Mutating a minibinder against a bacterial DUF5063 protein

The target is a bacterial DUF5063 domain-containing protein.

Target sequence: MNRSQAIAAAEHFLATVWGEKLPSDEALLSALDRLVAAYHETPHGDATDAEIDAPRQDGPSLYKQVAERFPAYGYYPVADPTKSLDDALMTADAIDDLADLTLDMREVLWFAENVSIDDAHFAFRLHHFHWGQHARELAIFLCGRLWG

Starting minibinder: GDELLEELEDEFERRVDAYGDGSPESIYLAFLELLEARLRKSRHRNLWVNAAYRTYLYIEDQAKDNPSKGGRIFKRILAKLVRDYKRD

A model of the two together, with the target as the first chain:
């Protein structure tokens, strides 16, 4: 009866973003929070020794699909909190955030379905340094839209 | 896109082979040398340096006797880095 929180969170995120109805900002924020929480509960996986690669995905085509689906999203300012205030400001892209998260969560689910739960957990944790930053920056942007 | 990644994967493999021993440390150092030689100007370089170190720690702990597996794991990190680099 063990259930993977990582797989459930990845499935929920993809269903939220790519479902028939466009998600509200609050629904999307909730999906991002689930991903981040699931990371902390996910054990380190052990990748199989075999040479198994997830299918290649068309990143540029996905970016366009996200842009068409979320026409109100785009660039937003972010800060690197580890830099001085004079040097911290950068630009993020909500379309890029959603595209990168989609690519990474599809990979997680592909490993879950085609290889093993351990490989899915490994992929989820291996790439968290990247998707985790996207998720947290996008979440702050969404908070601004909702309550700013 | 795929052409740059394939080129960098080939160069990464050559750098690993130049160390010759397949150790986790040699694979990690080969990756850092590739970053410095080919991707020095990546906007998020510190993120990738930190990711490489965490990956090295995993390989040293869980895959030190399997250089092929260690190399494949670093190539998965490289693929994400190249995707970021092209967008910057």

All structures and changes in binding described here come from computation, and none has been measured.

The first candidate carries R72K+R87E, both in the binder's fourth helix. In the starting design, Arg72 hydrogen-bonds to the backbone of target Asp49 and rests against Glu51, while binder Arg87 forms salt bridges with target Asp96 and Asp100. The predicted effect on binding is detrimental. Lys72 only grazes the target, and Glu87 puts a negative charge beside both aspartates. Repulsion is a plausible cause, although either mutation could contribute. The starting design remains the current lead.

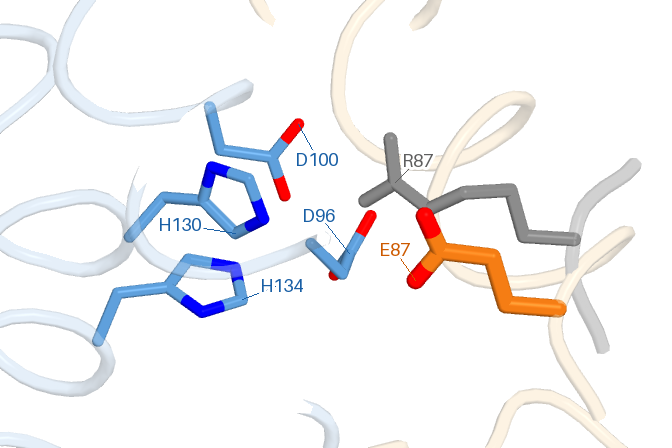
R87E near target Asp96 and Asp100, with the old side chain in gray, the new one in orange and target residues in blue. Dashes in these pictures mark polar contacts in a single prediction; the text counts only contacts that most of the models share.

The next candidate, R87K, changes only the arginine that pairs with target Asp96 and Asp100. Binding is predicted to be comparable to that of the current lead. Lysine keeps both salt bridges, which suggests that either positive side chain serves here. The mutation is not carried forward.

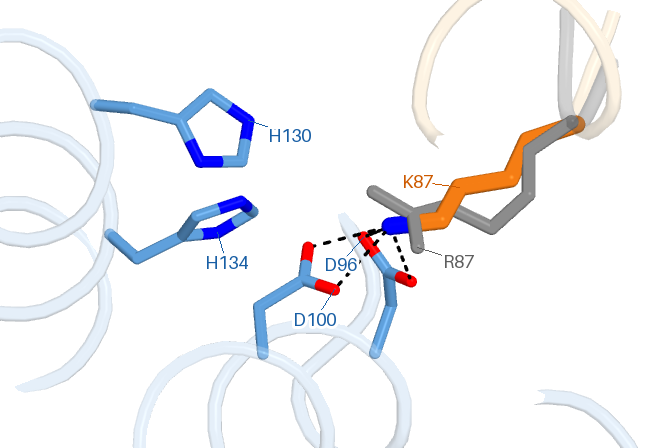
R87K beside target Asp96, Asp100, His130 and His134.

K80E alters a fourth-helix lysine that pairs with target Asp104 and lies against His127. Following this mutation, the binder is predicted to bind far less tightly. The complex cannot be modelled reliably, but a carboxylate facing Asp104 would probably turn attraction into repulsion.

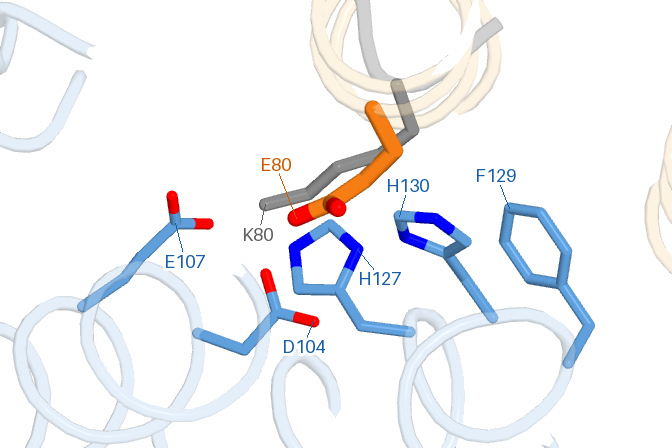
K80E with target Asp104, Glu107 and His127.

In A51L+R83W, the binder gives up Ala51, which touches target Phe129 from the third helix, and Arg83, which bridges to target Asp100 and Asp104 and contacts Leu103 from the fourth. The pair is expected to weaken binding. No dependable bound structure emerges, so crowding by either larger side chain is only a conjecture.

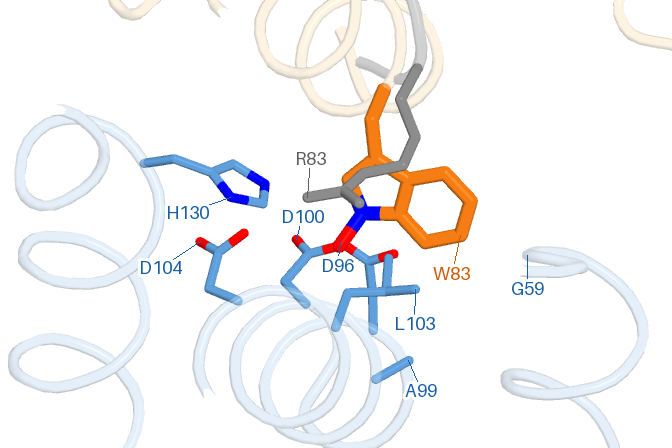
R83W among target Asp100, Leu103 and Asp104.

E6Q+R72I changes Glu6, a first-helix residue with no stable target contact, and Arg72, which meets target Asp49 and Glu51. Once these mutations are introduced, the modelled interaction weakens greatly, and the binder's placement becomes uncertain. An isoleucine side chain cannot hydrogen-bond to this acidic target loop, which may matter, but its effect cannot be separated from that of E6Q.

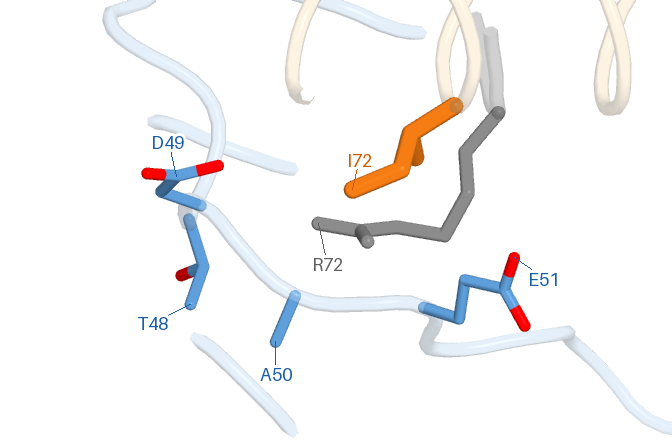
R72I alongside target Thr48, Asp49, Ala50 and Glu51.

R54L+R83I removes two binder arginines. Arg54, in the third helix, just brushes target Phe129, and Arg83 pairs with target Asp100 and Asp104. The computed effect on binding is neutral, and the current lead stays. Leu54 makes no lasting contact, and Ile83 only skims target Asp100, Leu103 and His130. The salt bridges of Arg83 thus appear dispensable, at least in this combination.

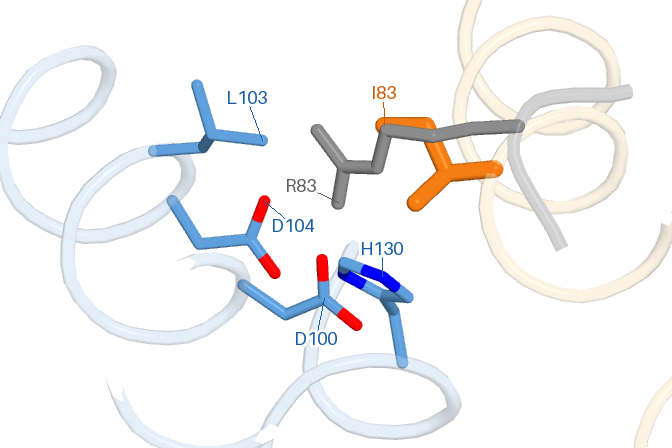
R83I with target Asp100, Leu103, Asp104 and His130.

A51I+K80F replaces the alanine against target Phe129 and the lysine paired with target Asp104. If both mutations are made, binding is expected to be much poorer. The new contacts cannot be assigned with confidence. Losing the charge at position 80 would fit the result for K80E, but both candidates that enlarge Ala51 also fare poorly, so either site could be responsible.

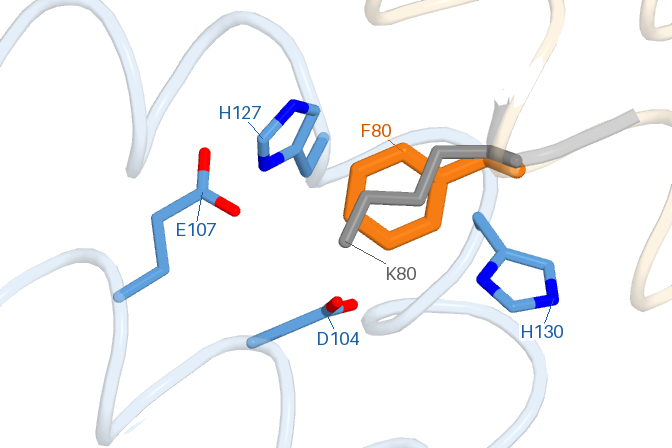
K80F near target Asp104, Glu107, His127 and His130.

R76W changes a fourth-helix arginine that forms a salt bridge with target Glu107 and lies across Phe111, Phe122 and Leu126. Following this mutation, the binder is predicted to bind far more tightly. Trp76 keeps those nonpolar contacts, reaches target Ala47 and hydrogen-bonds to Asp53. Elsewhere, binder Leu5, Glu6 and Glu9 engage target Arg56. The broad indole ring probably suits this hydrophobic patch well enough to outweigh the lost salt bridge. This candidate becomes the current lead.

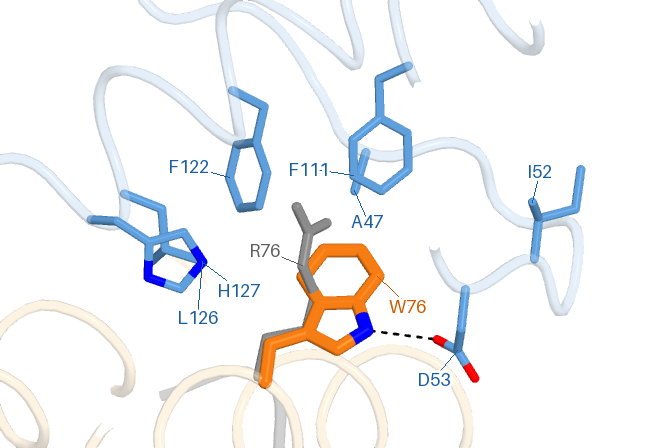
R76W amid target Ala47, Asp53, Phe111, Phe122 and Leu126.

G1M+W76R alters the binder's first residue, which has no regular partner on the target, and the tryptophan on the hydrophobic patch. The combination is expected to weaken binding sharply. Met1 finds no partner either, while Arg76 regains target Glu107 but lacks the contacts with Ala47 and Asp53. Because this mirrors R76W, losing the ring is the likely cause.

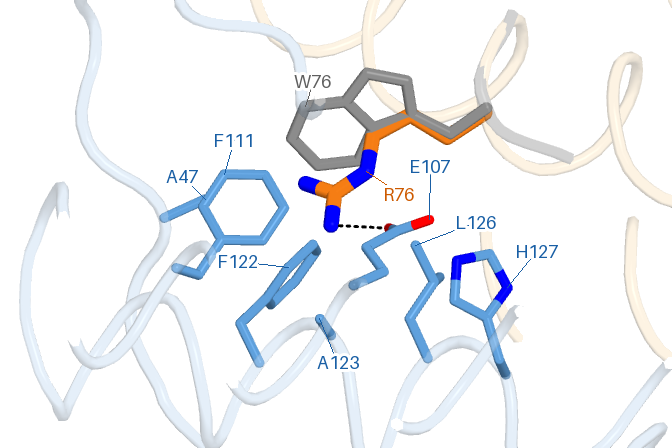
W76R with target Glu107, Phe111, Phe122 and Leu126.

D84E+R87K makes two conservative changes in the fourth helix. Binder Asp84 sits near the like charges of target Asp96 and Asp100, while binder Arg87 pairs with both and touches target Tyr63. With these mutations, the predicted interaction strengthens. Lys87 preserves the salt bridges, and Glu84, though still near the aspartates, hydrogen-bonds to target His130 and His134. Since R87K alone is neutral in the starting design, the longer reach of glutamate is the likelier explanation. Both mutations join Trp76 in the current lead.

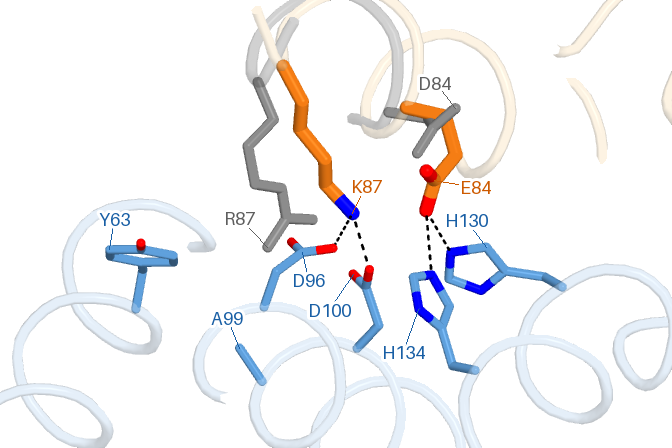
D84E and R87K beside target Asp96, Asp100, His130 and His134.

S68Y+E84A replaces Ser68, which hydrogen-bonds to target Glu51 from the fourth helix, and the glutamate that engages the two target histidines. The predicted effect is strongly detrimental, and no trustworthy arrangement of the complex results. Alanine cannot make the histidine hydrogen bonds, and tyrosine may fit poorly in place of serine, but their shares are unknown.

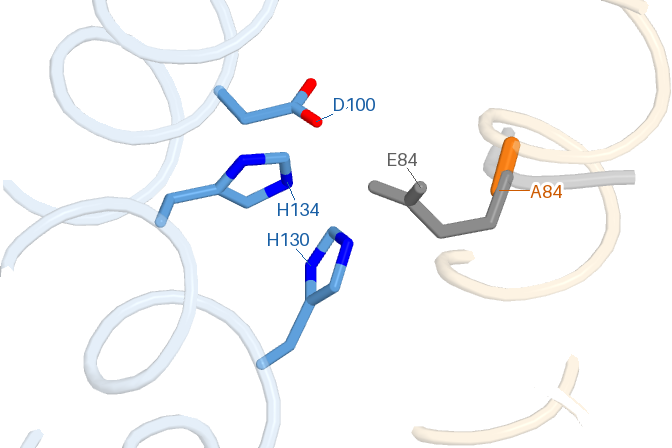
E84A near target Asp100, His130 and His134.

A18E+W76R combines a change at first-helix Ala18, which makes no stable target contact, with removal of the tryptophan lying on target Phe111, Phe122 and Leu126. Binding is expected to be poorer. Glu18 does not engage the target, and Arg76 again pairs with target Glu107. That salt bridge again seems an inadequate substitute for the ring.

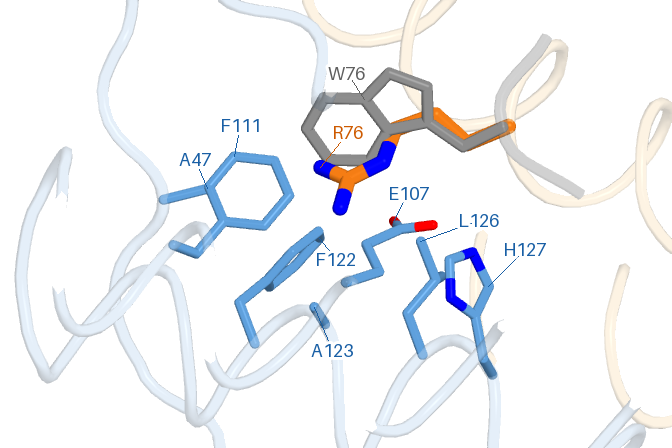
W76R among target Ala47, Glu107, Phe111, Phe122 and Leu126.

L5D+W76S changes the same tryptophan along with binder Leu5, which lightly touches target Arg56. Following these mutations, the binder is computed to bind much less tightly. Asp5 has no persistent contact, and Ser76 scarcely reaches target Leu126 and His127. Serine is probably too small to cover the patch, although the salt bridge from binder Glu9 to target Arg56 also disappears, and L5D may contribute.

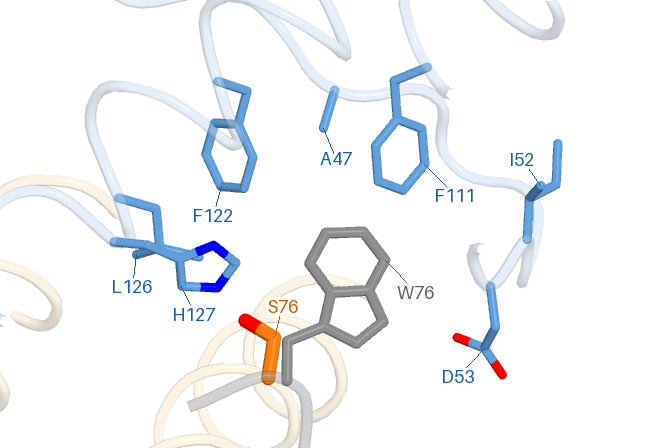
W76S with target Phe111, Phe122, Leu126 and His127.

N66W+E84R alters Asn66, a binder loop residue that grazes target Asp49, and Glu84, the partner of target His130 and His134. The pair is expected to weaken binding severely. The bound structure is too uncertain to show why, leaving both the bulky loop residue and the charge reversal as possible causes.

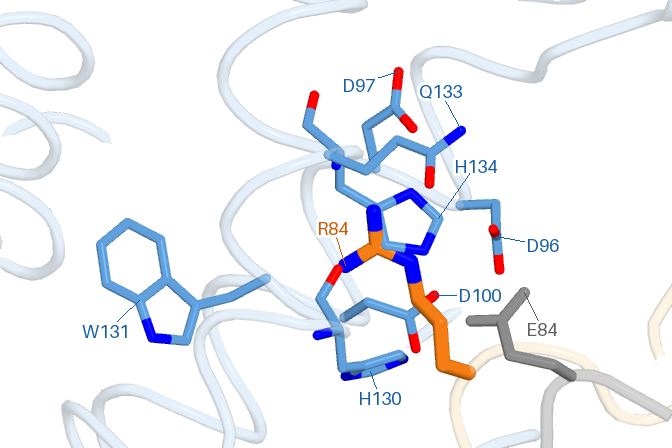
E84R, laid onto the earlier design's pose, near target Asp96, Asp100, His130 and His134.

G71V+L81I changes two fourth-helix residues, neither in steady contact with the target. Once they are introduced, the modelled interaction strengthens. Ile81 now rests against target Phe129, while Val71 still makes no stable contact. The added nonpolar packing may help, as may replacing a flexible glycine within a helix, but neither mutation is tested alone. Both pass into the current lead.

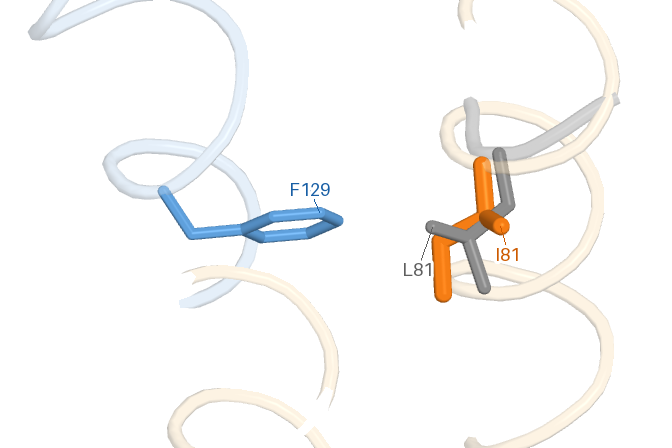
L81I beside target Phe129.

E84R by itself replaces the glutamate that hydrogen-bonds to target His130 and His134 near Asp96 and Asp100. Its predicted effect on binding is strongly detrimental. Arg84 keeps a hydrogen bond to target His134 and gains a salt bridge with Glu137, but loses His130. Salt bridges from binder Glu6 to target Arg56 and from binder Arg83 to target Asp96 also vanish. The fit against both histidines appears to matter more here than complementing the nearby negative charge.

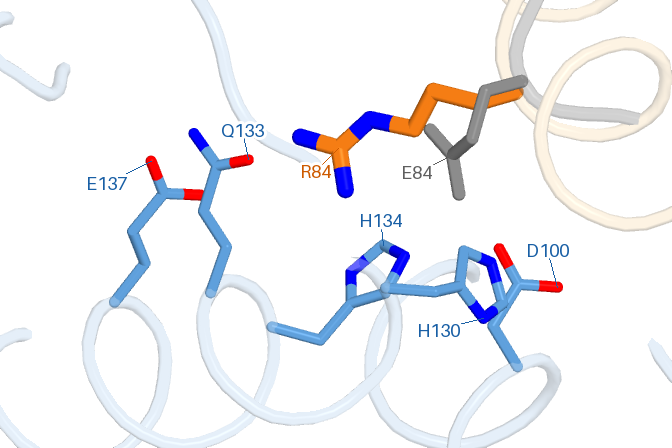
E84R with target His130, His134 and Glu137.

The best design overall is therefore G71V+R76W+L81I+D84E+R87K. Its interface is modelled with confidence, and it is predicted to bind far better than the starting design.

Final minibinder: GDELLEELEDEFERRVDAYGDGSPESIYLAFLELLEARLRKSRHRNLWVNAAYRTYLYIEDQAKDNPSKGVRIFKWILAKIVREYKKD

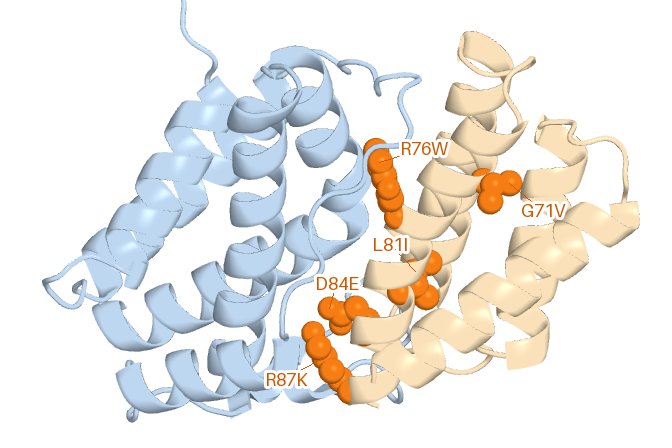
The whole final complex, with the target in pale blue, the binder in pale orange and side chains that differ from the start as orange spheres.

Against this target, the predictions favor a binder whose fourth helix presents a nonpolar center flanked by polar side chains. The clearest preference is for tryptophan at binder position 76, over target Phe111, Phe122 and Leu126. Binder Ile73, Ile77 and Ile81 extend that surface toward target Phe129, which Trp48 and Ala51 also meet from the binder's third helix.

To one side, the favored binder has a lysine at 80 for target Asp104 and Glu107, a glutamate at 84 for target His130 and His134, and lysine or arginine at 87 for target Asp96 and Asp100. To the other, binder Ser68, Lys69 and Arg72 engage the target loop around Asp49 and Glu51. Binder position 83 seems able to do without its charge.

The predictions argue most directly against reversing the charge at binder position 80 or 84 and against giving up Trp76. On the weaker evidence of paired mutations, they also discourage an acid at 87, a larger residue at 51 and replacement of Arg72.